Binder design against a bacterial Xre family transcriptional regulator

Target sequence: MRTREIRQGQTMREDARSRIARHVRRLRVLRGLSQERLAELADLHRTYVGAVERGERNVSVATVERLATALGVDVSELLRPTQPTT

Starting binder sequence: SEEVAPLAEVESFDPEELIENIVRRIRRQVRRYPRALAQIDEEMLEHIADMFRKLSRRQLLRILRRAHRARGNPRAFQRVIWAGVDEAARQ

Predicted starting complex, target first:
């Protein structure tokens, strides 16, 4: 199902905050981590991780790097364009 | 170092003034204990302030007073701040 923010080609210009939010959540779930456990690994508070995953925070490059390290991926993985496959 | 209003004066503060006072106290603590409080950078502090906007004036006063009492122990100080954030998450 497509979201209402998708119109012409604008789905390819999803902003970095939305990409980070979706990839952090996706990778966290894939690794079987709770938000609390991810926060511990990234040295963040669990409510902050929750806010990031909901797209409510403009994270710094340093914070993106901490999350990527905690998830075992390169920073670029958190910024890859997201494409729905369903 | 950062100046903070005396505790007697904060009784008249509105919630945003209380949050600002708490934020100034946190910055002072981070400066004093940079390794122990390394988790609290400016980005996290912005998040803390946003969470604290969910709290009542009375809850903020309680946090401020507890933070003041814990100011000599960075682990205790951080626990007070995180307890406040957890409380805000339940609002």
């Amino acid at each position: 199902m497509r979201t209402r923010e998708i119109r012409q080609g604008q789905t390819m210009r999803e902003d970095a905050r939305s990409r980070i939010a979706r990839h952090v959540r996706r990778l966290r779930v894939l690794r079987g981590l709770s938000q609390e456990r991810l926060a511990e690994l990234a040295d963040l508070h669990r409510t902050y991780v929750g806010a990031v995953e909901r797209g409510e925070r403009n994270v710094s490059v340093a914070t993106v790097e901490r999350l990527a390290t905690a998830l075992g991926v390169d920073v670029s993985e958190l910024l890859r364009p997201t494409q729905p496959t369903t | 170092s950062e100046e903070v209003a005396p505790l007697a004066e904060v009784e008249s503060f509105d919630p945003e003034e209380l949050i600002e006072n708490i934020v100034r106290r946190i910055r002072r603590q981070v400066r004093r204990y940079p390794r122990a409080l390394a988790q609290i950078d400016e980005e996290m502090l912005e998040h803390i302030a946003d969470m604290f906007r969910k709290l009542s004036r009375r809850q903020l006063l309680r946090i401020l007073r507890r933070a003041h009492r814990a100011r000599g122990n960075p682990r205790a100080f951080q626990r007070v701040i995180w307890a406040g954030v957890d409380e805000a998450a339940r609002q």

All structures and changes in binding described here were predicted by a model, and none was measured in the lab.

1. The first candidate carried Asp86→Glu in the binder's fifth helix, where the aspartate had hydrogen-bonded to target His45 and formed a salt bridge with target Arg46. It came out about level in the prediction, so the starting design remained the reference, the best design so far. Glutamate kept both interactions and also rested against His45, suggesting that an acid of either length could serve here.

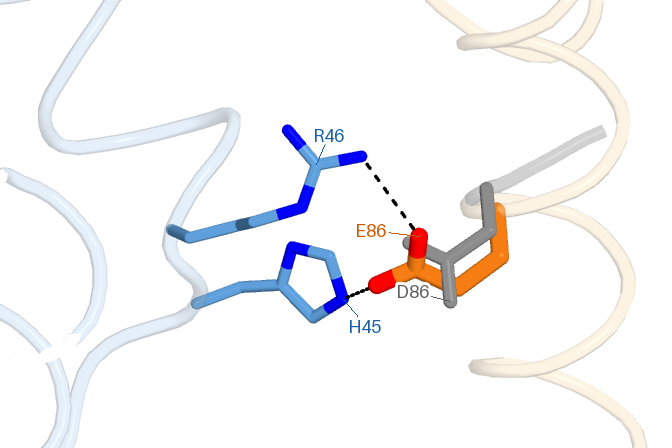
Binder Asp86→Glu beside target His45 and Arg46, with the old side chain gray, the new one orange and target residues blue. Here and below, any dashes link polar atoms that lie close in one sampled model; only those that persist from model to model count as bonds in the text.

2. His47→Val, in the binder's third helix, replaced a ring that had lain against target Thr47, Tyr48 and Arg57 and hydrogen-bonded to Thr47 and the Tyr48 backbone. By the model, this candidate was far less likely to bind. It could not be placed reliably on the target. Valine was probably too short to span the surface the ring had covered.

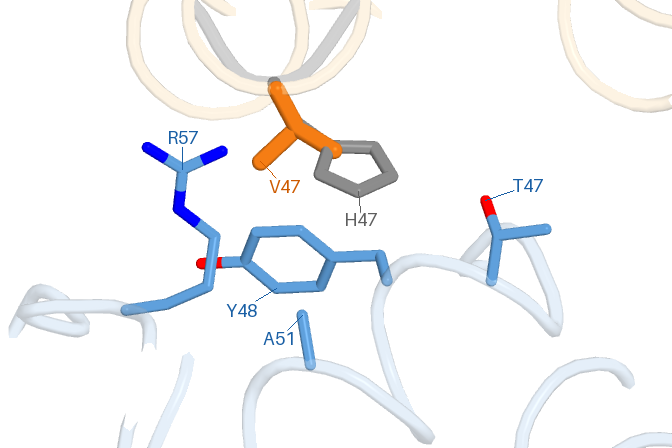
Binder His47→Val overlaid on the reference pose, with target Thr47, Tyr48, Ala51 and Arg57.

3. Asp41→Tyr and Met51→Asn were made together. Binder Asp41, in a loop, had formed a salt bridge with target Arg66, while binder Met51 had leaned on target Thr47. The pair came out far behind in the prediction, with no dependable binding geometry. Losing either the charge pair or the nonpolar contact could have been responsible.

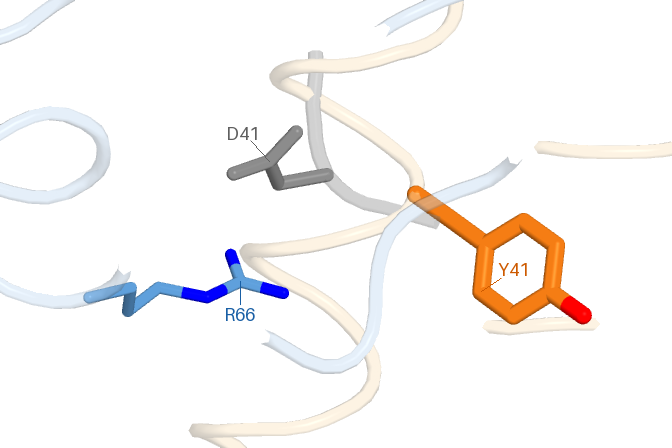
Binder Asp41→Tyr overlaid on the reference pose, with target Arg66.

4. Glu43→Arg and Glu46→Pro both altered the binder's third helix. Glu43 had hydrogen-bonded to target Tyr48, Ser60 and Thr63 and touched target Val59, whereas Glu46 had only grazed target Arg57. The model rated this candidate less likely to bind and left its placement uncertain. The charge reversal may have disrupted the hydrogen bonds, or proline may have distorted the helix.

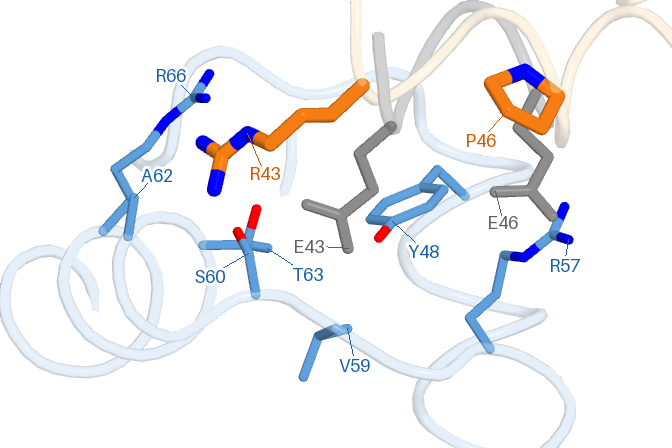
Binder Glu43→Arg and Glu46→Pro overlaid on the reference pose, with target residues including Tyr48, Arg57, Ser60 and Thr63.

5. Gln39→Asp changed a binder loop residue that had sat against target Asp43 and Leu44, hydrogen-bonding to the side chain and backbone of that aspartate. The candidate fell far behind in the prediction, and no trustworthy complex emerged. The swap removed a hydrogen-bond donor and probably set one negative charge against another.

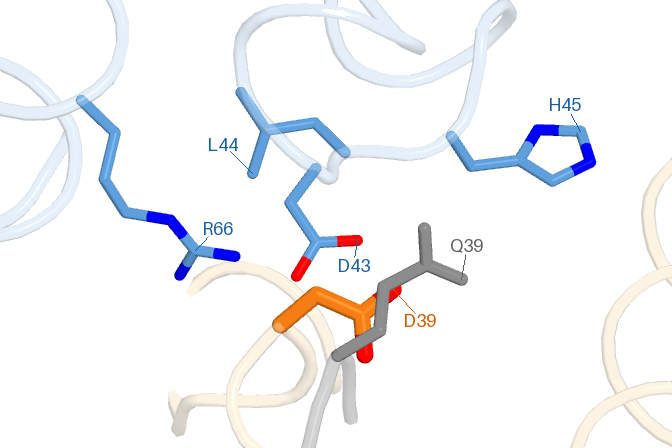
Binder Gln39→Asp with target Asp43, Leu44, His45 and Arg66.

6. Trp82→Met exchanged a bulky ring in the binder's fifth helix, which had rested on target His45, for a flexible chain. This candidate was more likely to bind, by the model, and became the reference. Methionine kept the His45 contact. Binder Asp41 gained a hydrogen bond to target Ser60, while binder Glu43 engaged target Asn58, giving up contact with Val59 and bonds to Tyr48 and the Ser60 backbone. The slimmer side chain may have let the binder settle differently.

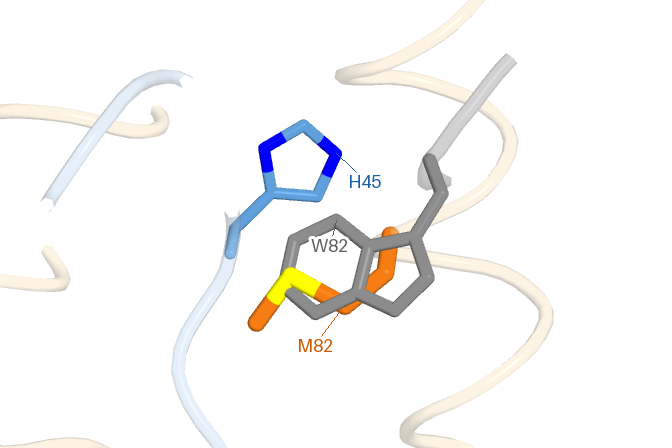
Binder Trp82→Met with target His45.

7. His47→Phe replaced the binder histidine that touched and hydrogen-bonded to target Thr47, Tyr48 and Arg57 in the new reference. The candidate came out behind in the prediction. Phenylalanine covered the same residues and reached target Ala51, while binder Glu43 moved from target Asn58 back to Tyr48. In this setting, the added nonpolar contact apparently did not repay the ring's lost hydrogen bonds.

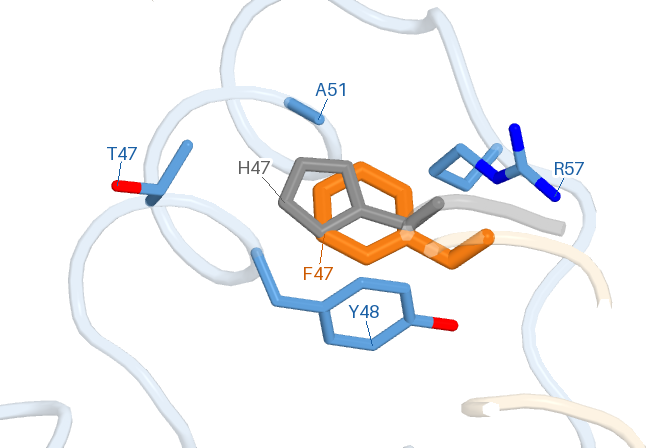
Binder His47→Phe with target Thr47, Tyr48, Ala51 and Arg57.

8. Met44→Thr shortened a side chain in the binder's third helix that had pressed against target Tyr48. Binding was far less likely, by the model, which found no convincing arrangement for the complex. Threonine probably could not reach the tyrosine as methionine had, and its branching near the backbone is also less suited to a helix.

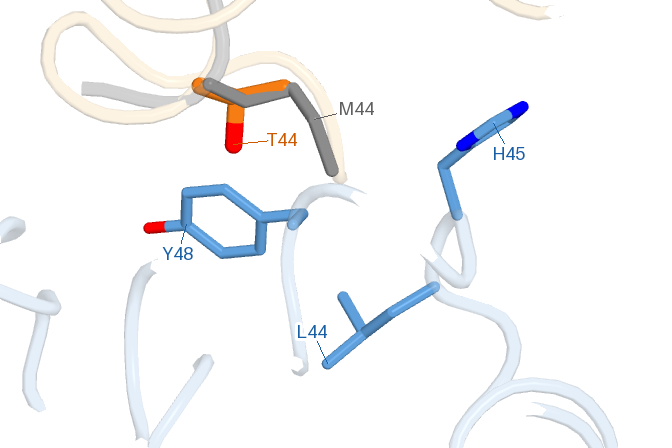
Binder Met44→Thr with target Leu44, His45 and Tyr48.

9. Gln39→Ser was paired with Asp86→Ala. By now binder Gln39 only brushed target Asp43 and Arg66, but binder Asp86 still bonded to target His45 and Arg46. The prediction put this candidate far behind, without a reliable placement. Removal of the acid seemed the likelier cause, although neither swap was tested alone.

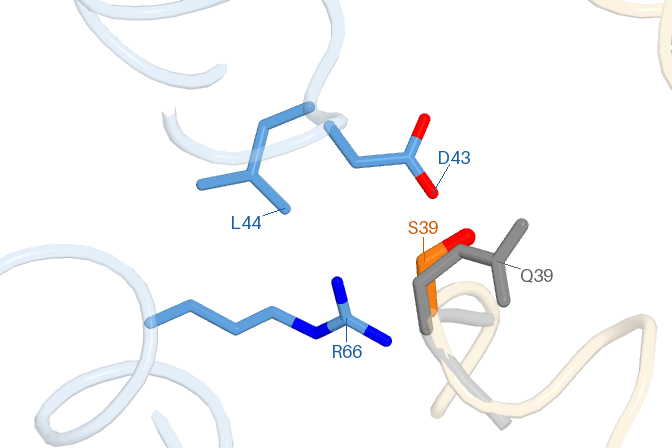
Binder Gln39→Ser overlaid on the reference pose, with target Asp43, Leu44 and Arg66.

10. His47→Glu put an acid where the binder's ring had met target Thr47, Tyr48 and Arg57. By the model, the candidate was far less likely to bind, and its contacts could not be assigned with confidence. Although glutamate could in principle pair with the arginine, this result and the valine result suggested that the site needed a broad, flat side chain.

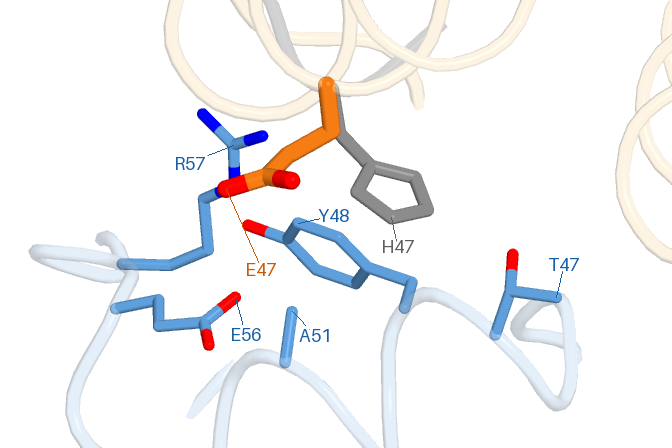
Binder His47→Glu overlaid on the reference pose, with target Thr47, Tyr48, Ala51, Glu56 and Arg57.

11. Glu46→Asp was combined with His47→Phe. Binder Glu46 had made only glancing contact with target Arg57, while the neighboring histidine had lain across target Thr47, Tyr48 and Arg57. The pair came out ahead in the prediction, and both swaps entered the reference. Phenylalanine covered those same residues, and Asp46 stayed at the fringe. Binder Glu43 gained a salt bridge with target Arg57 and a hydrogen bond to target Tyr48, losing its bond to the target Asn58 backbone. Since phenylalanine alone had fallen behind, the shorter acid made the difference alongside it, perhaps by leaving Arg57 freer to pair with Glu43. Asp46 was never tested without the phenylalanine.

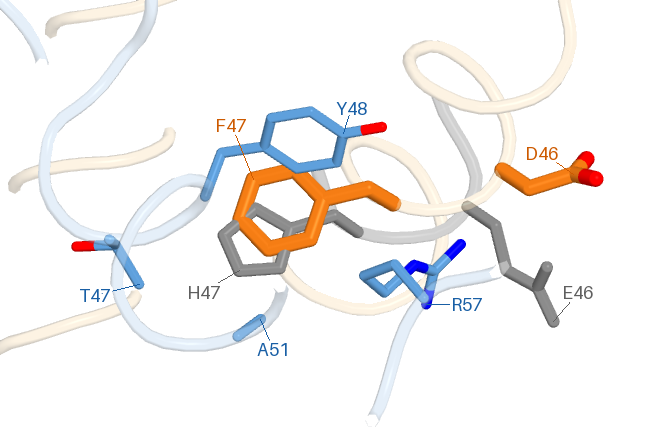
Binder His47→Phe and Glu46→Asp with target Thr47, Tyr48, Ala51 and Arg57.

12. Pro15→Ala and Met51→Glu came together. Pro15, in the binder's second helix, had made no lasting contact with the target, whereas Met51 had touched target Thr47. The model judged the candidate far less likely to bind. Neither new residue held a target contact, and amid other rearrangements binder Glu43 lost its salt bridge with target Arg57. Replacing a nonpolar contact with a charge was a plausible cause, but an effect of the proline swap could not be excluded.

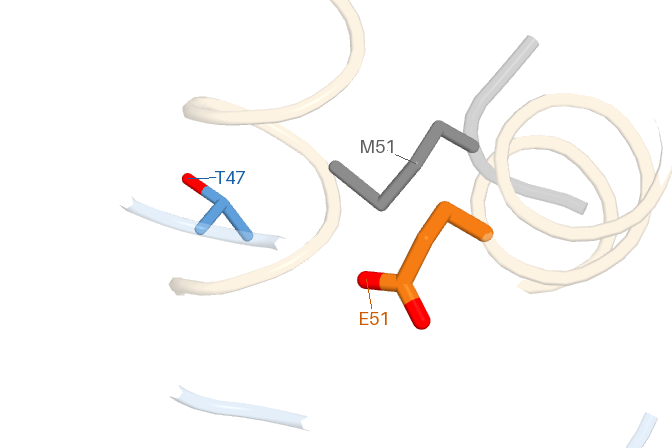
Binder Met51→Glu with target Thr47.

13. Gln29→Ala trimmed a residue in the binder's second helix that had no consistent contact with the target. This candidate finished far behind in the prediction. Alanine made no steady contact either, yet binder Glu43 shifted from target Arg57 to Ser60, and binder Asp41 lost its bond to that serine. The contacts did not explain how the swap caused this.

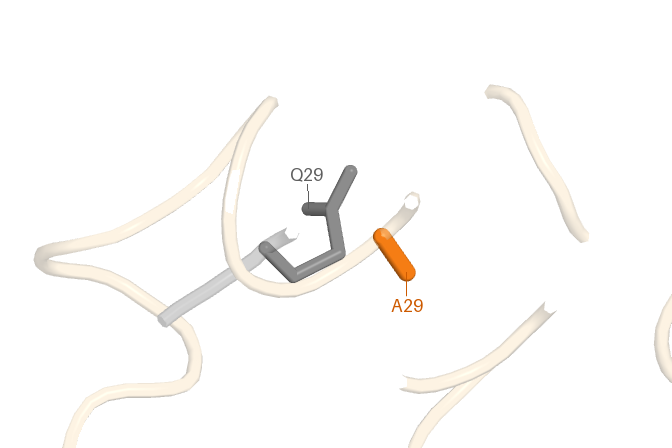
Binder Gln29→Ala, with no target residue near enough to be drawn.

14. Phe47→Thr and Val85→Phe changed two binder helices at once. The phenylalanine had covered target Thr47, Tyr48 and Arg57, and the valine, in the fifth helix, had touched target His45. The candidate was far less likely to bind, by the model, and had no well-defined position on the target. Loss of the ring fitted the earlier results at binder position 47, though crowding at position 85 may also have contributed.

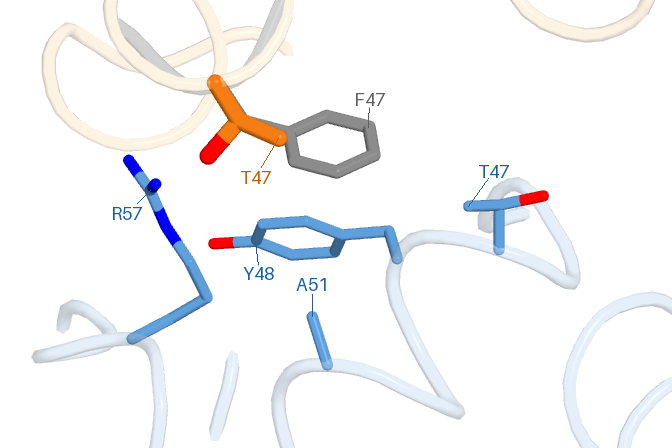
Binder Phe47→Thr overlaid on the reference pose, with target Thr47, Tyr48, Ala51 and Arg57.

15. Val85→Leu lengthened the binder side chain that had rested against target His45. It came out far ahead in the prediction and was carried into the reference. Leucine kept that contact, and the backbone of binder Met82 gained a hydrogen bond to the same histidine. Binder Phe47 also reached target Ala51, and binder Gln78 bonded to target Asp43. Leucine's longer reach and greater preference for helices may have seated the fifth helix better.

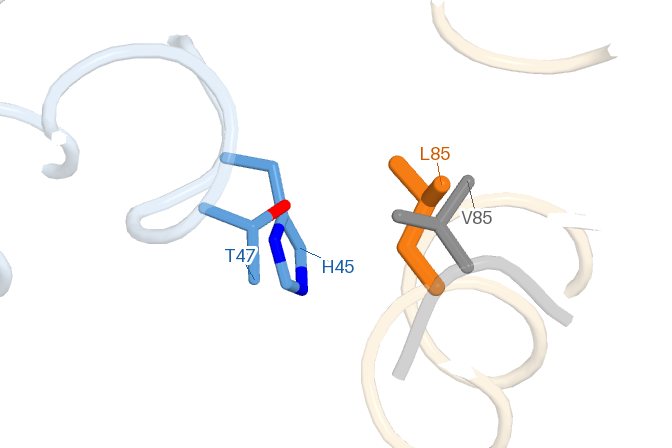
Binder Val85→Leu with target His45 and Thr47.

16. Met82→Val altered the binder residue that had both lain against target His45 and bonded to it through the backbone. The model made this candidate far less likely to bind. Valine still touched the histidine, but the backbone bond was gone, and binder Glu43 traded packing against target Val59 for Tyr48. With tryptophan tolerated and methionine preferred, a short, branched side chain probably fitted this site poorly.

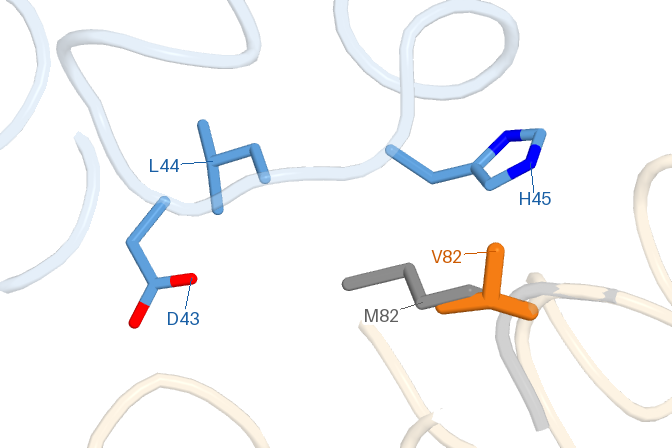
Binder Met82→Val with target Asp43, Leu44 and His45.

17. Ala89→Leu added bulk near the end of the binder's fifth helix, where alanine had just skimmed target Arg46 and Thr47. The candidate landed far behind in the prediction, with no credible docked arrangement. There was probably too little room for leucine so close to the target helix.

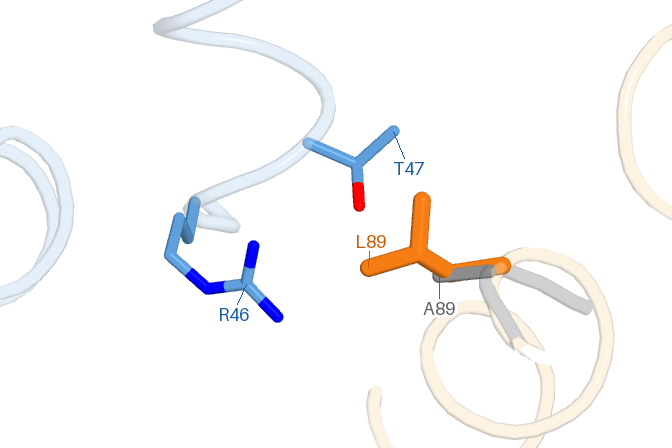
Binder Ala89→Leu with target Arg46 and Thr47.

18. Leu85→Ser put a small polar residue in place of the binder leucine that had nestled against target His45. By the model, binding became far less likely, and the complex was left poorly defined. Serine presumably lacked the nonpolar surface that valine and leucine had offered the histidine.

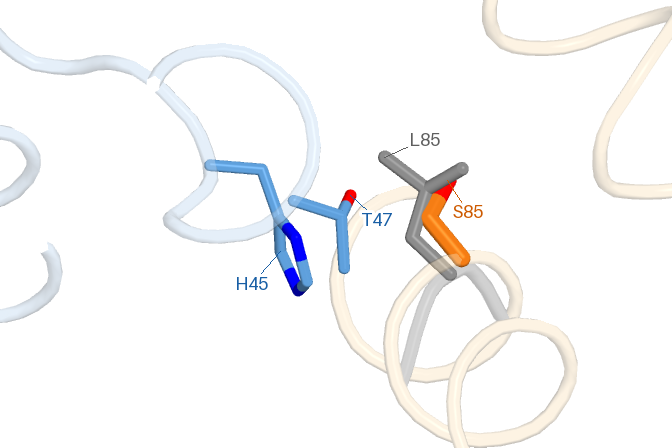
Binder Leu85→Ser overlaid on the reference pose, with target His45 and Thr47.

The best design overall was candidate 15, which carried Glu46→Asp, His47→Phe, Trp82→Met and Val85→Leu. It came out far ahead of the starting binder in the prediction, and its interface was modelled with confidence.

Final binder sequence: SEEVAPLAEVESFDPEELIENIVRRIRRQVRRYPRALAQIDEEMLDFIADMFRKLSRRQLLRILRRAHRARGNPRAFQRVIMAGLDEAARQ

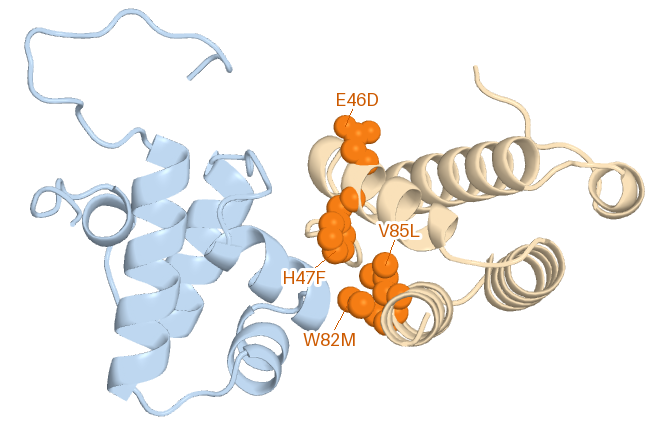
The whole final complex, with the target pale blue, the binder pale orange and side chains that differ from the start as orange spheres.

The predictions favored a binder that held two neighboring patches of the target. Around target His45, they favored flexible methionine at binder position 82, leucine at 85, and an acid at 86 that also paired with target Arg46. Across target Thr47, Tyr48, Ala51 and Arg57, they favored a ring at binder position 47, flanked by methionines at 44 and, less certainly, 51. Phenylalanine surpassed histidine as that ring only alongside binder Asp46.

Polar partners completed the predicted interface. Binder Glu43 and Asp50 paired with target Arg57, binder Asp41 bonded to target Ser60 and Thr63, and binder Arg75 and Gln78 met target Asp43, although none of these was tested by a single swap. On the binder, the predictions disfavored short, branched residues at 44, 47 and 82, acids at 39 and 47, serine at 85 and added bulk at 89. They also favored keeping Gln29, even though it lay outside the interface.